User: One acidic loop residue, an aspartate, stands out in the binding site on this target, the HPt domain-containing protein from Aureimonas. These are the two chains at the outset.
Target: MAAIAPHVLDATPAKEGAAHLCPSRGRPIDLVHLTRQTLGDLALEREVLGLMQRQILAVADRLDLATEAERRQIAHALKGTARNVGAFALSAAAEALETVPGSLPACGALKAEMRRASVFIRSLGG
Starting binder, a 72-residue minibinder: PKLSEKAQKDLNKILEALSNFPGMRSFLERLVEGGSSAEAIFYELSFFQSFGIFDESDEEVVERFKEELRKQ

Predicted structure:
């Protein structure tokens, strides 16, 4: 039974948050990618977005106090999760910090992308 | 294709490990019951694993299940 029709969440990715946060780069999360990963299953989509949001919040609390080794580990984990849900800009920022854990600009860029993704996820109701 | 008895036991262990993730659990049940290919099931299990939700013993069960599916 193939209930794989993509539920793009009615393509209503929060009219204010997503469009205003990244007008030149598209949405913080590629919803087409996410729908493909979840085969359009809305409950699964909500669950994985919730996991991403929880990880973002946990990372936000730790980054400012983390050593360089800790930042590398955090960035590595966030890169993988972000890529899997379609948060490609967030994943790229995490990769940059993983590559140069002592970079204040990379850490700031990662925080900005974390904020963009978090606002977008909240705008989807989850 | 129907699962071997060994694959079914491993599937049941994976479903227990997903008890705190009902969306993932029901989705996996539907993939298997719906006769999805081993490749499709592999892909989605790898997707679940990427969230770091399985401990070491459950990871071993997932990898064993994937191997069993590949051989069927």
């Amino acid at each position: 039974m193939a209930a794989i029709a993509p539920h793009v969440l009615d393509a209503t990715p929060a009219k204010e948050g997503a469009a205003h946060l990244c007008p030149s780069r598209g949405r913080p999360i590629d919803l087409v990618h996410l729908t493909r990963q979840t085969l359009g299953d809305l409950a699964l989509e909500r669950e994985v977005l919730g996991l991403m949001q929880r990880q973002i919040l946990a990372v936000a609390d730790r980054l400012d106090l983390a050593t360089e080794a800790e930042r590398r580990q955090i960035a590595h984990a966030l890169k993988g999760t972000a890529r899997n849900v379609g948060a490609f800009a967030l994943s790229a920022a995490a990769e940059a910090l993983e590559t140069v854990p002592g970079s204040l600009p990379a850490c700031g860029a990662l925080k900005a992308e974390m904020r963009r993704a978090s606002v977008f996820i909240r705008s989807l109701g989850g | 294709p129907k699962l071997s008895e060994k694959a079914q036991k491993d599937l049941n262990k994976i479903l227990e490990a997903l008890s705190n993730f009902p969306g993932m659990r029901s989705f996996l049940e539907r993939l298997v019951e719906g006769g999805s290919s081993a490749e499709a099931i592999f892909y989605e299990l790898s997707f679940f694993q990427s969230f770091g939700i399985f401990d070491e013993s459950d990871e071993e069960v997932v990898e064993r299940f994937k191997e069993e599916l590949r051989k069927q």
How does the binder meet that aspartate, and what lies around it?

Advisor: The aspartate is D41 of the target, and R30 on helix 2 of the binder forms a salt bridge with it. Nearby on helix 2, F27 packs on target T38, L39, D41 and L44, M24 packs on L44, and G23 and M24 each hydrogen-bond to E47 through their backbones. From helix 3, Y43 bonds to Q37 and S50 to N84, F47 covers Q37, V48 and N84, F48 rests on L44, and F51 sits among V48, L51, T81 and V85. Two loop residues, F21 and I53, reach L51. Structures and outcomes alike are a prediction model's reading of the interface, not laboratory findings. Each round alters the reference, meaning the best design so far, which changes only when a variant is predicted to be better.

User: Round 1 is a single mutation in helix 3, F47->N. Should it be avoided?

Advisor: Yes, predicted binding drops a long way, so the starting design stays the reference. F47 packs on target Q37, V48 and N84, while N47 meets only N84, by packing and a backbone hydrogen bond. The likely reason is size and polarity: asparagine is too small and polar to replace the ring's contact with V48.

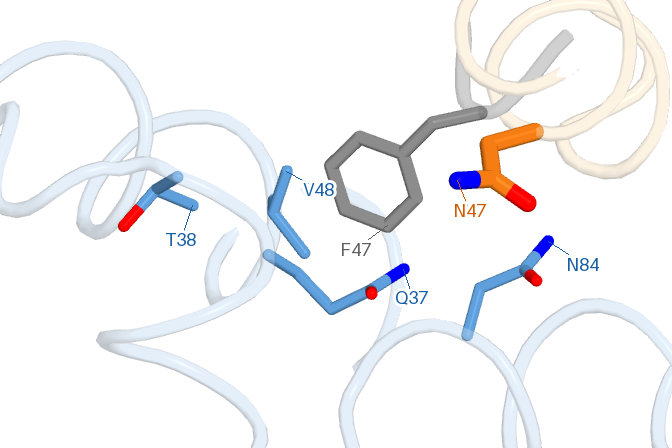
Close-up of F47->N with target Q37, T38, V48 and N84; the old side chain is gray, the new one orange and the target blue. These views use one predicted model apiece and draw its polar contacts as dashes; some don't hold up in repeat predictions, and the text doesn't count them.

User: Round 2 combines P22->Y and M24->N in helix 2 with S50->T in helix 3. In deciding which designs to keep, should we expect this variant to bind worse than the reference?

Advisor: Yes, far worse by prediction, and the reference stands. Before the change, M24 packs on target L44 and its backbone bonds to E47, S50 bonds to N84, and P22 only grazes E47. Afterwards the model cannot place the new residues with confidence, so their contacts can't be read. Polar asparagine is probably a poor partner for L44, but the three mutations can't be separated.

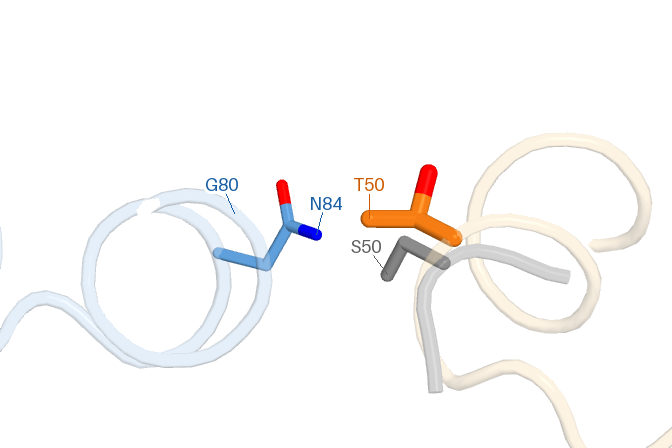
Close-up of S50->T, laid onto the earlier design's pose, with target G80 and N84.

User: Round 3 has P22->D and M24->Y in helix 2, plus Y43->W in helix 3. What is the effect on affinity for the target?

Advisor: Predicted affinity decreases sharply, and the reference is unchanged. M24's contacts with L44 and E47 and Y43's hydrogen bond to Q37 are all put at risk, and the new pose is too uncertain to show what replaces them. One plausible factor is charge, since D22 would bring a negative group close to the target's E47. Nothing here isolates it from the other two changes.

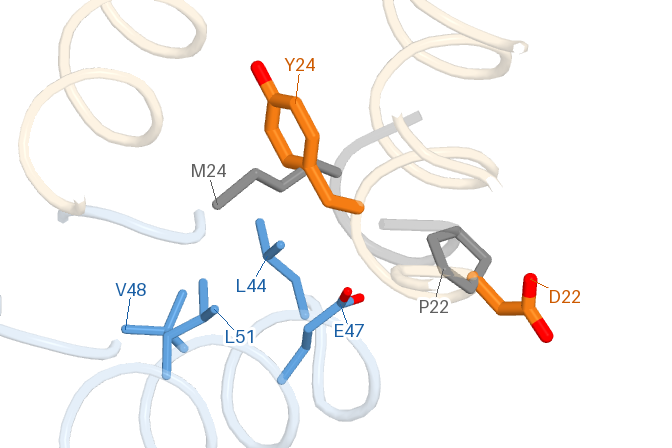
Close-up of M24->Y and P22->D with target L44, E47, V48 and L51.

User: Round 4 turns to the loop after helix 3, with I53->W. Should that be avoided?

Advisor: Yes, binding is predicted to fall steeply, and the reference stays. I53 packs on target L51, but W53 has no reliable position in the model. Tryptophan is much larger than isoleucine, so it may simply be too bulky here.

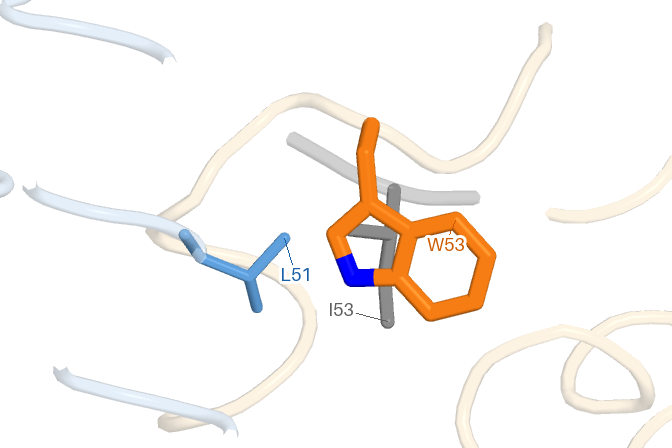
Close-up of I53->W with target L51.

User: Round 5 joins F27->L and R30->N in helix 2 with S50->T in helix 3. Would this one be worse than the reference?

Advisor: Yes, worse by prediction, though not among the steepest falls, and the reference holds. L27 still packs on target L39 and L44 but loses T38 and D41. N30 makes no lasting contact, whereas T50 keeps the hydrogen bond to N84 and packs there too. The lost salt bridge may matter, because neutral asparagine cannot pair with D41's charge, but the mutations came together.

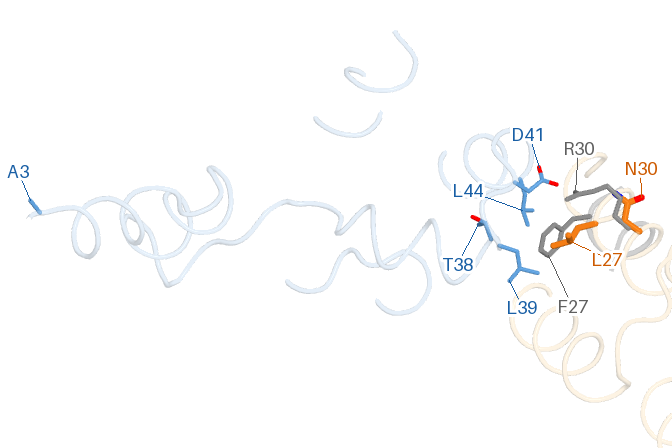
Close-up of F27->L and R30->N with target A3, T38, L39, D41 and L44.

User: Round 6 makes R30->E in helix 2, and E44->P and F48->D in helix 3. How does affinity respond?

Advisor: It is predicted to decrease greatly, so the reference remains. R30 has its salt bridge with target D41, F48 packs on L44, and E44 only brushes Q37 and L39. The variant's interface is not confidently modelled. E30 would set a negative charge facing D41, a likely source of repulsion, though the share of each mutation is unknown.

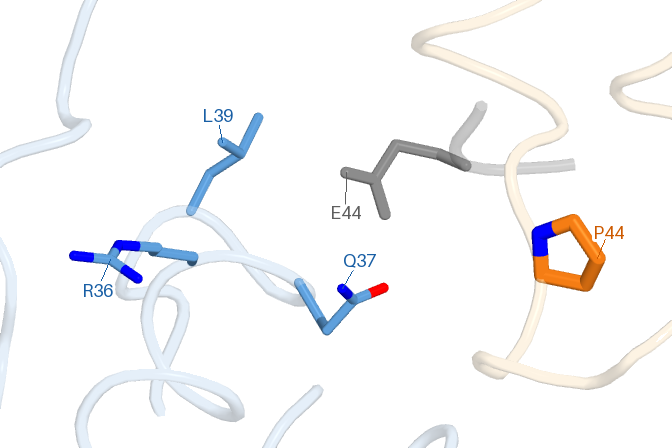
Close-up of E44->P, laid onto the earlier design's pose, with target R36, Q37 and L39.

User: Round 7 is F51->R in helix 3. Should it be avoided?

Advisor: Yes, the predicted loss is large, and the reference is kept. F51 packs on target V48, L51, T81 and V85, while R51 cannot be placed with confidence. A charged side chain is probably ill suited to surroundings this greasy.

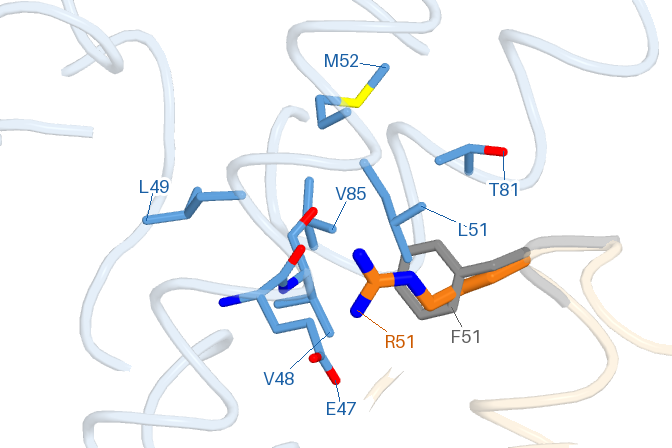
Close-up of F51->R, laid onto the earlier design's pose, with target E47, V48, L49, L51, M52, T81 and V85.

User: Round 8 is a smaller step in helix 3, E44->D. Should the variant bind worse than the reference?

Advisor: Yes, it is expected to be worse, and the reference stays put. E44 lightly touches target Q37 and L39, and D44 lightly touches Q37 alone. Aspartate's shorter side chain may not reach L39, although contacts this faint explain only part of the result at best.

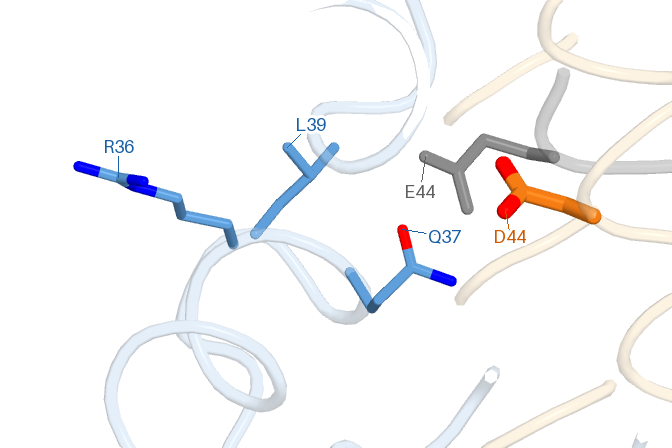
Close-up of E44->D with target R36, Q37 and L39.

User: Round 9 goes back to helix 2 with F27->W. What does it do to affinity?

Advisor: Predicted affinity drops heavily, and the reference is retained. F27 packs on target T38, L39, D41 and L44, and the model loses confidence in where W27 would go. The larger ring system may not fit the space phenylalanine occupies.

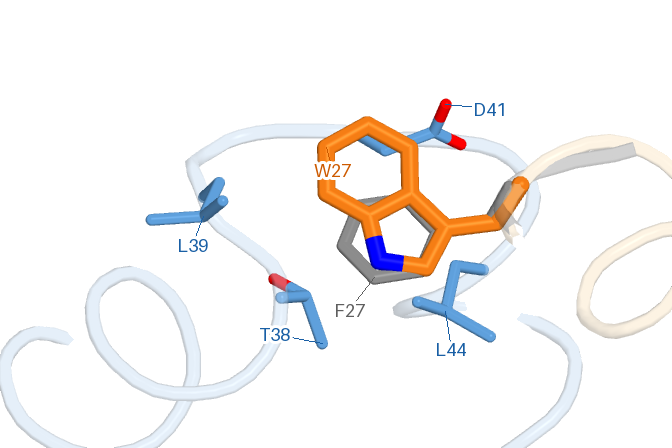
Close-up of F27->W with target T38, L39, D41 and L44.

User: Round 10 is F47->E in helix 3. Is it one to avoid?

Advisor: Yes, binding is predicted to be far weaker, with no change of reference. F47's packing on target Q37, V48 and N84 gives way to a side chain with no dependable placement. Glutamate's charge is probably a bad match for nonpolar V48.

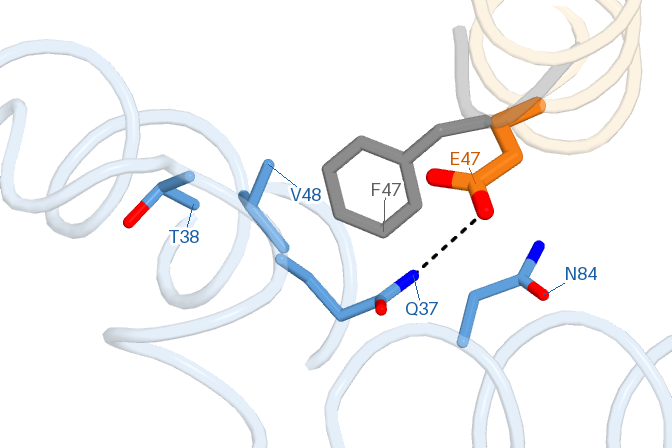
Close-up of F47->E with target Q37, T38, V48 and N84.

User: Round 11 is F27->Y in helix 2, which adds only a hydroxyl group. Does this variant bind worse than the reference?

Advisor: Yes, much worse according to the prediction, so the reference carries on. Y27 still packs on target T38, L39 and L44, and loses only F27's packing on D41. That seems too small a change to account for so large a fall, and the contacts offer no fuller explanation.

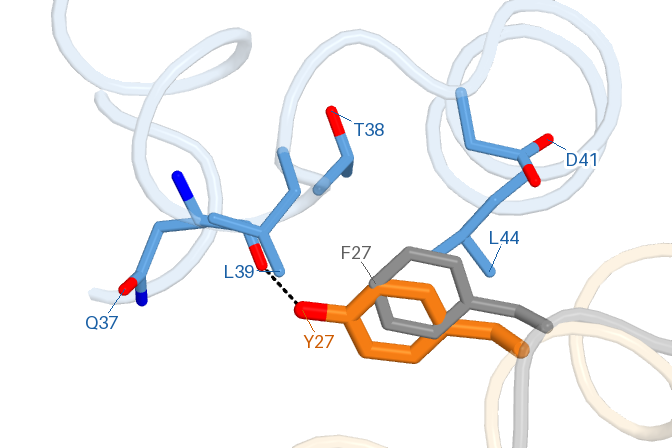
Close-up of F27->Y with target Q37, T38, L39, D41 and L44.

User: Round 12 is E44->Y in helix 3. What is its effect on affinity?

Advisor: Affinity is predicted to increase greatly, and this variant becomes the new reference. E44 merely brushes target Q37 and L39. Y44's side chain hydrogen-bonds to the backbone of Q37 and packs on L39. Tyrosine probably suits the spot because it pairs an aromatic ring with a polar hydroxyl.

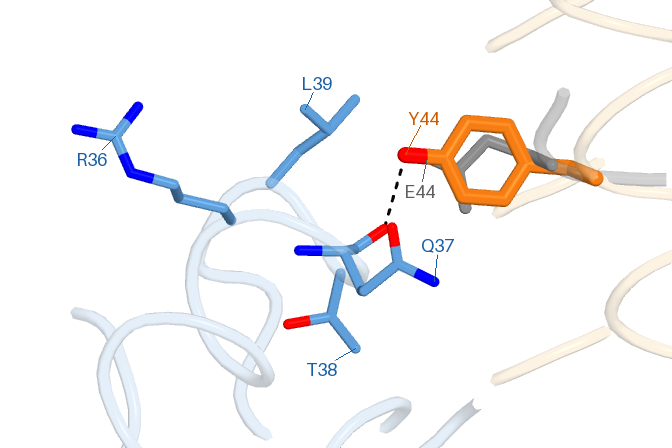
Close-up of E44->Y with target R36, Q37, T38 and L39.

User: Round 13, on that new reference, is F21->A in the loop before helix 2. Should it be avoided?

Advisor: Not necessarily; predicted binding is about the same, so the reference is not replaced. F21 packs on target L51, while A21 just grazes E47. The ring's contact with L51 appears to add little in this model.

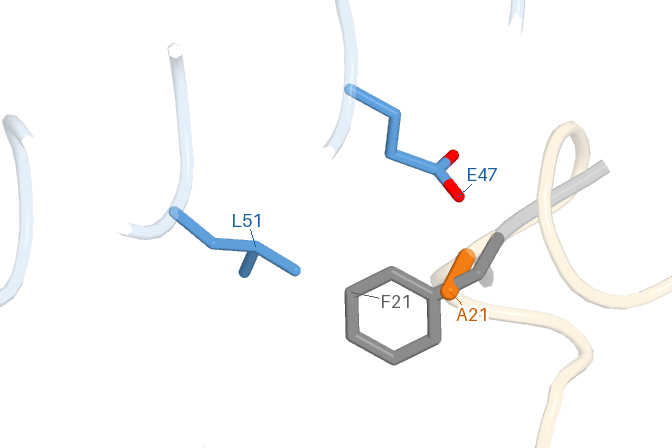
Close-up of F21->A with target E47 and L51.

User: Round 14 brings M24->F in helix 2, S50->L in helix 3 and I53->F in the loop. Is it likely to bind worse than the reference?

Advisor: Yes, far worse by prediction, and the Y44 design stays the reference. F24 actually gains packing, on target E47, V48 and L51 as well as L44, and keeps its backbone bond to E47. F53 still packs on L51. L50 packs on N84 but loses S50's hydrogen bond, which a leucine side chain cannot make. That may contribute, though the trio leaves the cause open.

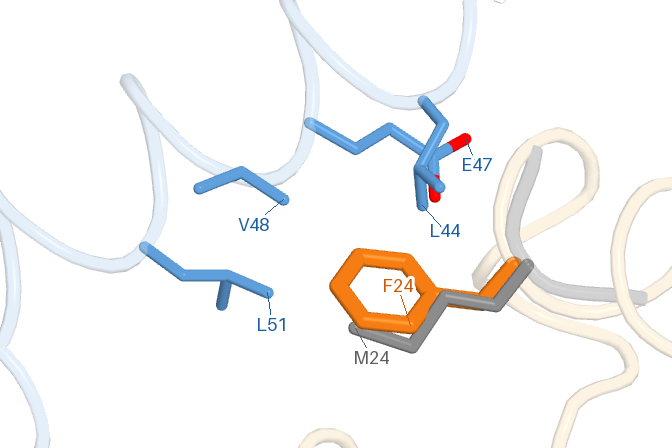
Close-up of M24->F with target L44, E47, V48 and L51.

User: Round 15 has F21->N in the loop, R30->Y in helix 2 and Y43->R in helix 3. How is affinity affected?

Advisor: It is predicted to decrease, a plain loss, and the reference is unchanged. N21 only skims target E47 and L51. Y30 and R43 find no stable partner, so the salt bridge to D41 and the hydrogen bond to Q37 both disappear. Uncharged tyrosine cannot stand in for arginine opposite D41, a probable but unisolated part of the loss.

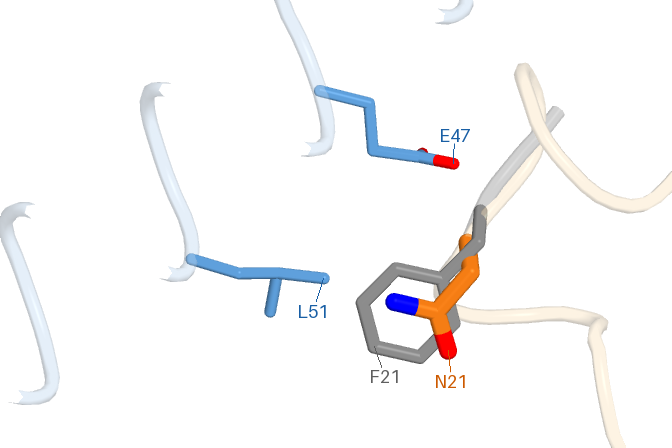
Close-up of F21->N with target E47 and L51.

User: Round 16 is F51->I in helix 3, one nonpolar residue for another. Should it be avoided?

Advisor: Yes, a large drop in binding is predicted, and the reference remains. I51 still packs on target L51 and T81 but gives up V48 and V85. Isoleucine is smaller than phenylalanine and probably covers too little of this patch.

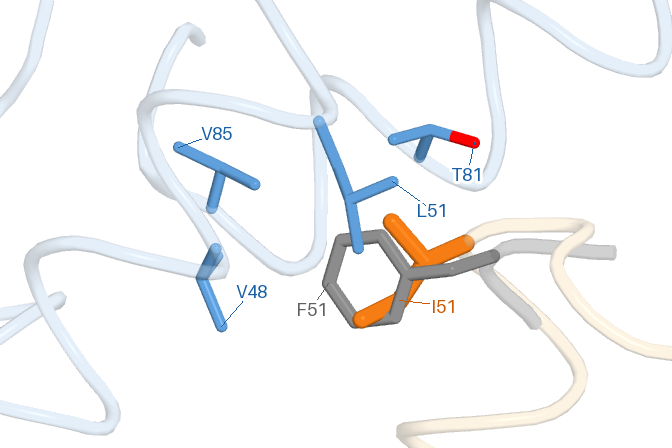
Close-up of F51->I with target V48, L51, T81 and V85.

User: Round 17 combines M24->I in helix 2 with F47->T and F51->M in helix 3. Would we expect it to be worse than the reference?

Advisor: Yes, far worse as modelled, so the reference stays. I24 keeps both the packing on target L44 and the backbone bond to E47. T47 holds N84 but loses V48, M51 loses V85, and the unchanged F27 no longer packs on D41. Small threonine probably can't cover what F47 did, but the blame can't be divided among the three.

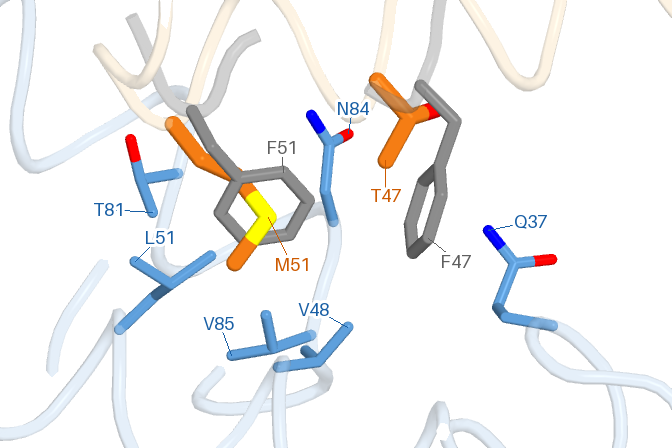
Close-up of F51->M and F47->T with target Q37, V48, L51, T81, N84 and V85.

User: Round 18 has L11->A in helix 1, G23->A in helix 2 and I53->V in the loop. What happens to affinity?

Advisor: Affinity is predicted to increase, a plain gain, and this variant becomes the reference. A23 keeps G23's backbone bond to target E47 and adds packing on A43, L44 and E47. Position 11 has no steady target contact before or after, and V53 touches L51 more lightly than I53 did. Elsewhere, F21 gains packing on E47 while F47 loses V48. Alanine's extra methyl group may help, but no variant tests it alone.

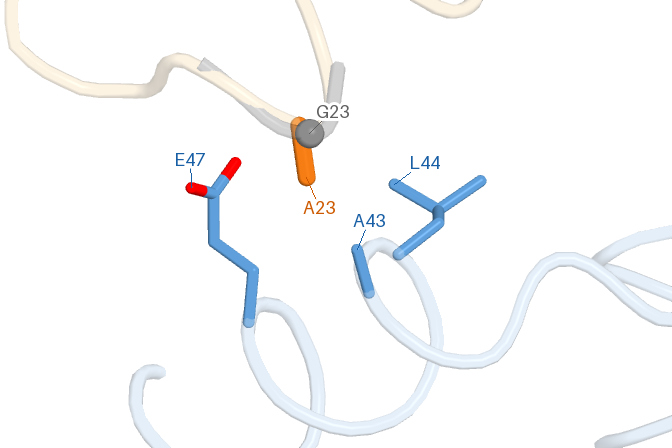
Close-up of G23->A with target A43, L44 and E47.

User: Which design comes out best overall?

Advisor: The round 18 design, which carries E44->Y, L11->A, G23->A and I53->V and is predicted to bind far better than the start.
Final binder: PKLSEKAQKDANKILEALSNFPAMRSFLERLVEGGSSAEAIFYYLSFFQSFGVFDESDEEVVERFKEELRKQ

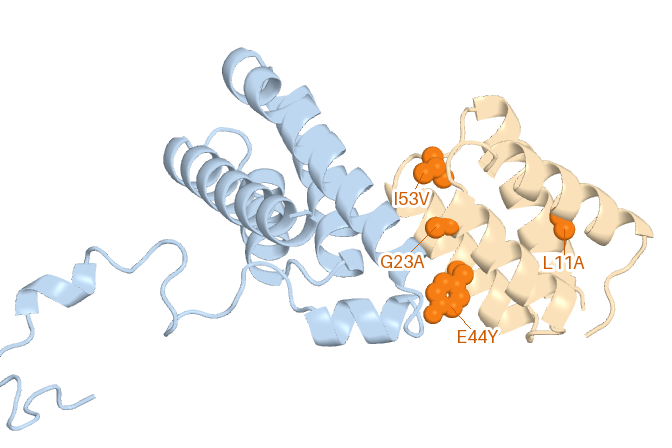
The whole final complex, with the target pale blue, the binder pale orange and the side chains that differ from the start as orange spheres.

User: So what does this target want from a binder?

Advisor: The predictions favor an aromatic face on helix 3. Position 51 wants phenylalanine against target V48, L51, T81 and V85; arginine and isoleucine each fail there alone. Position 47 also wants phenylalanine, since asparagine and glutamate each cost a great deal. Position 44 favors tyrosine, which bonds to Q37's backbone and packs on Q37 and L39.

On helix 2, position 27 favors phenylalanine specifically, as even tyrosine and tryptophan are predicted to be far worse. Position 30 seems to want arginine's positive charge opposite D41, and alanine at 23 looks helpful beside A43, L44 and E47. Both of those rest on combined mutations. So does the case for keeping M24, Y43, F48 and a hydrogen-bonding residue at 50 to meet N84.

The loops are less uniform. Position 21 tolerates alanine, while position 53 accepts a modest aliphatic residue but not tryptophan. What the predictions advise against is polar or charged residues facing the V48 and L51 patch and, more tentatively, negative charge near D41 or E47.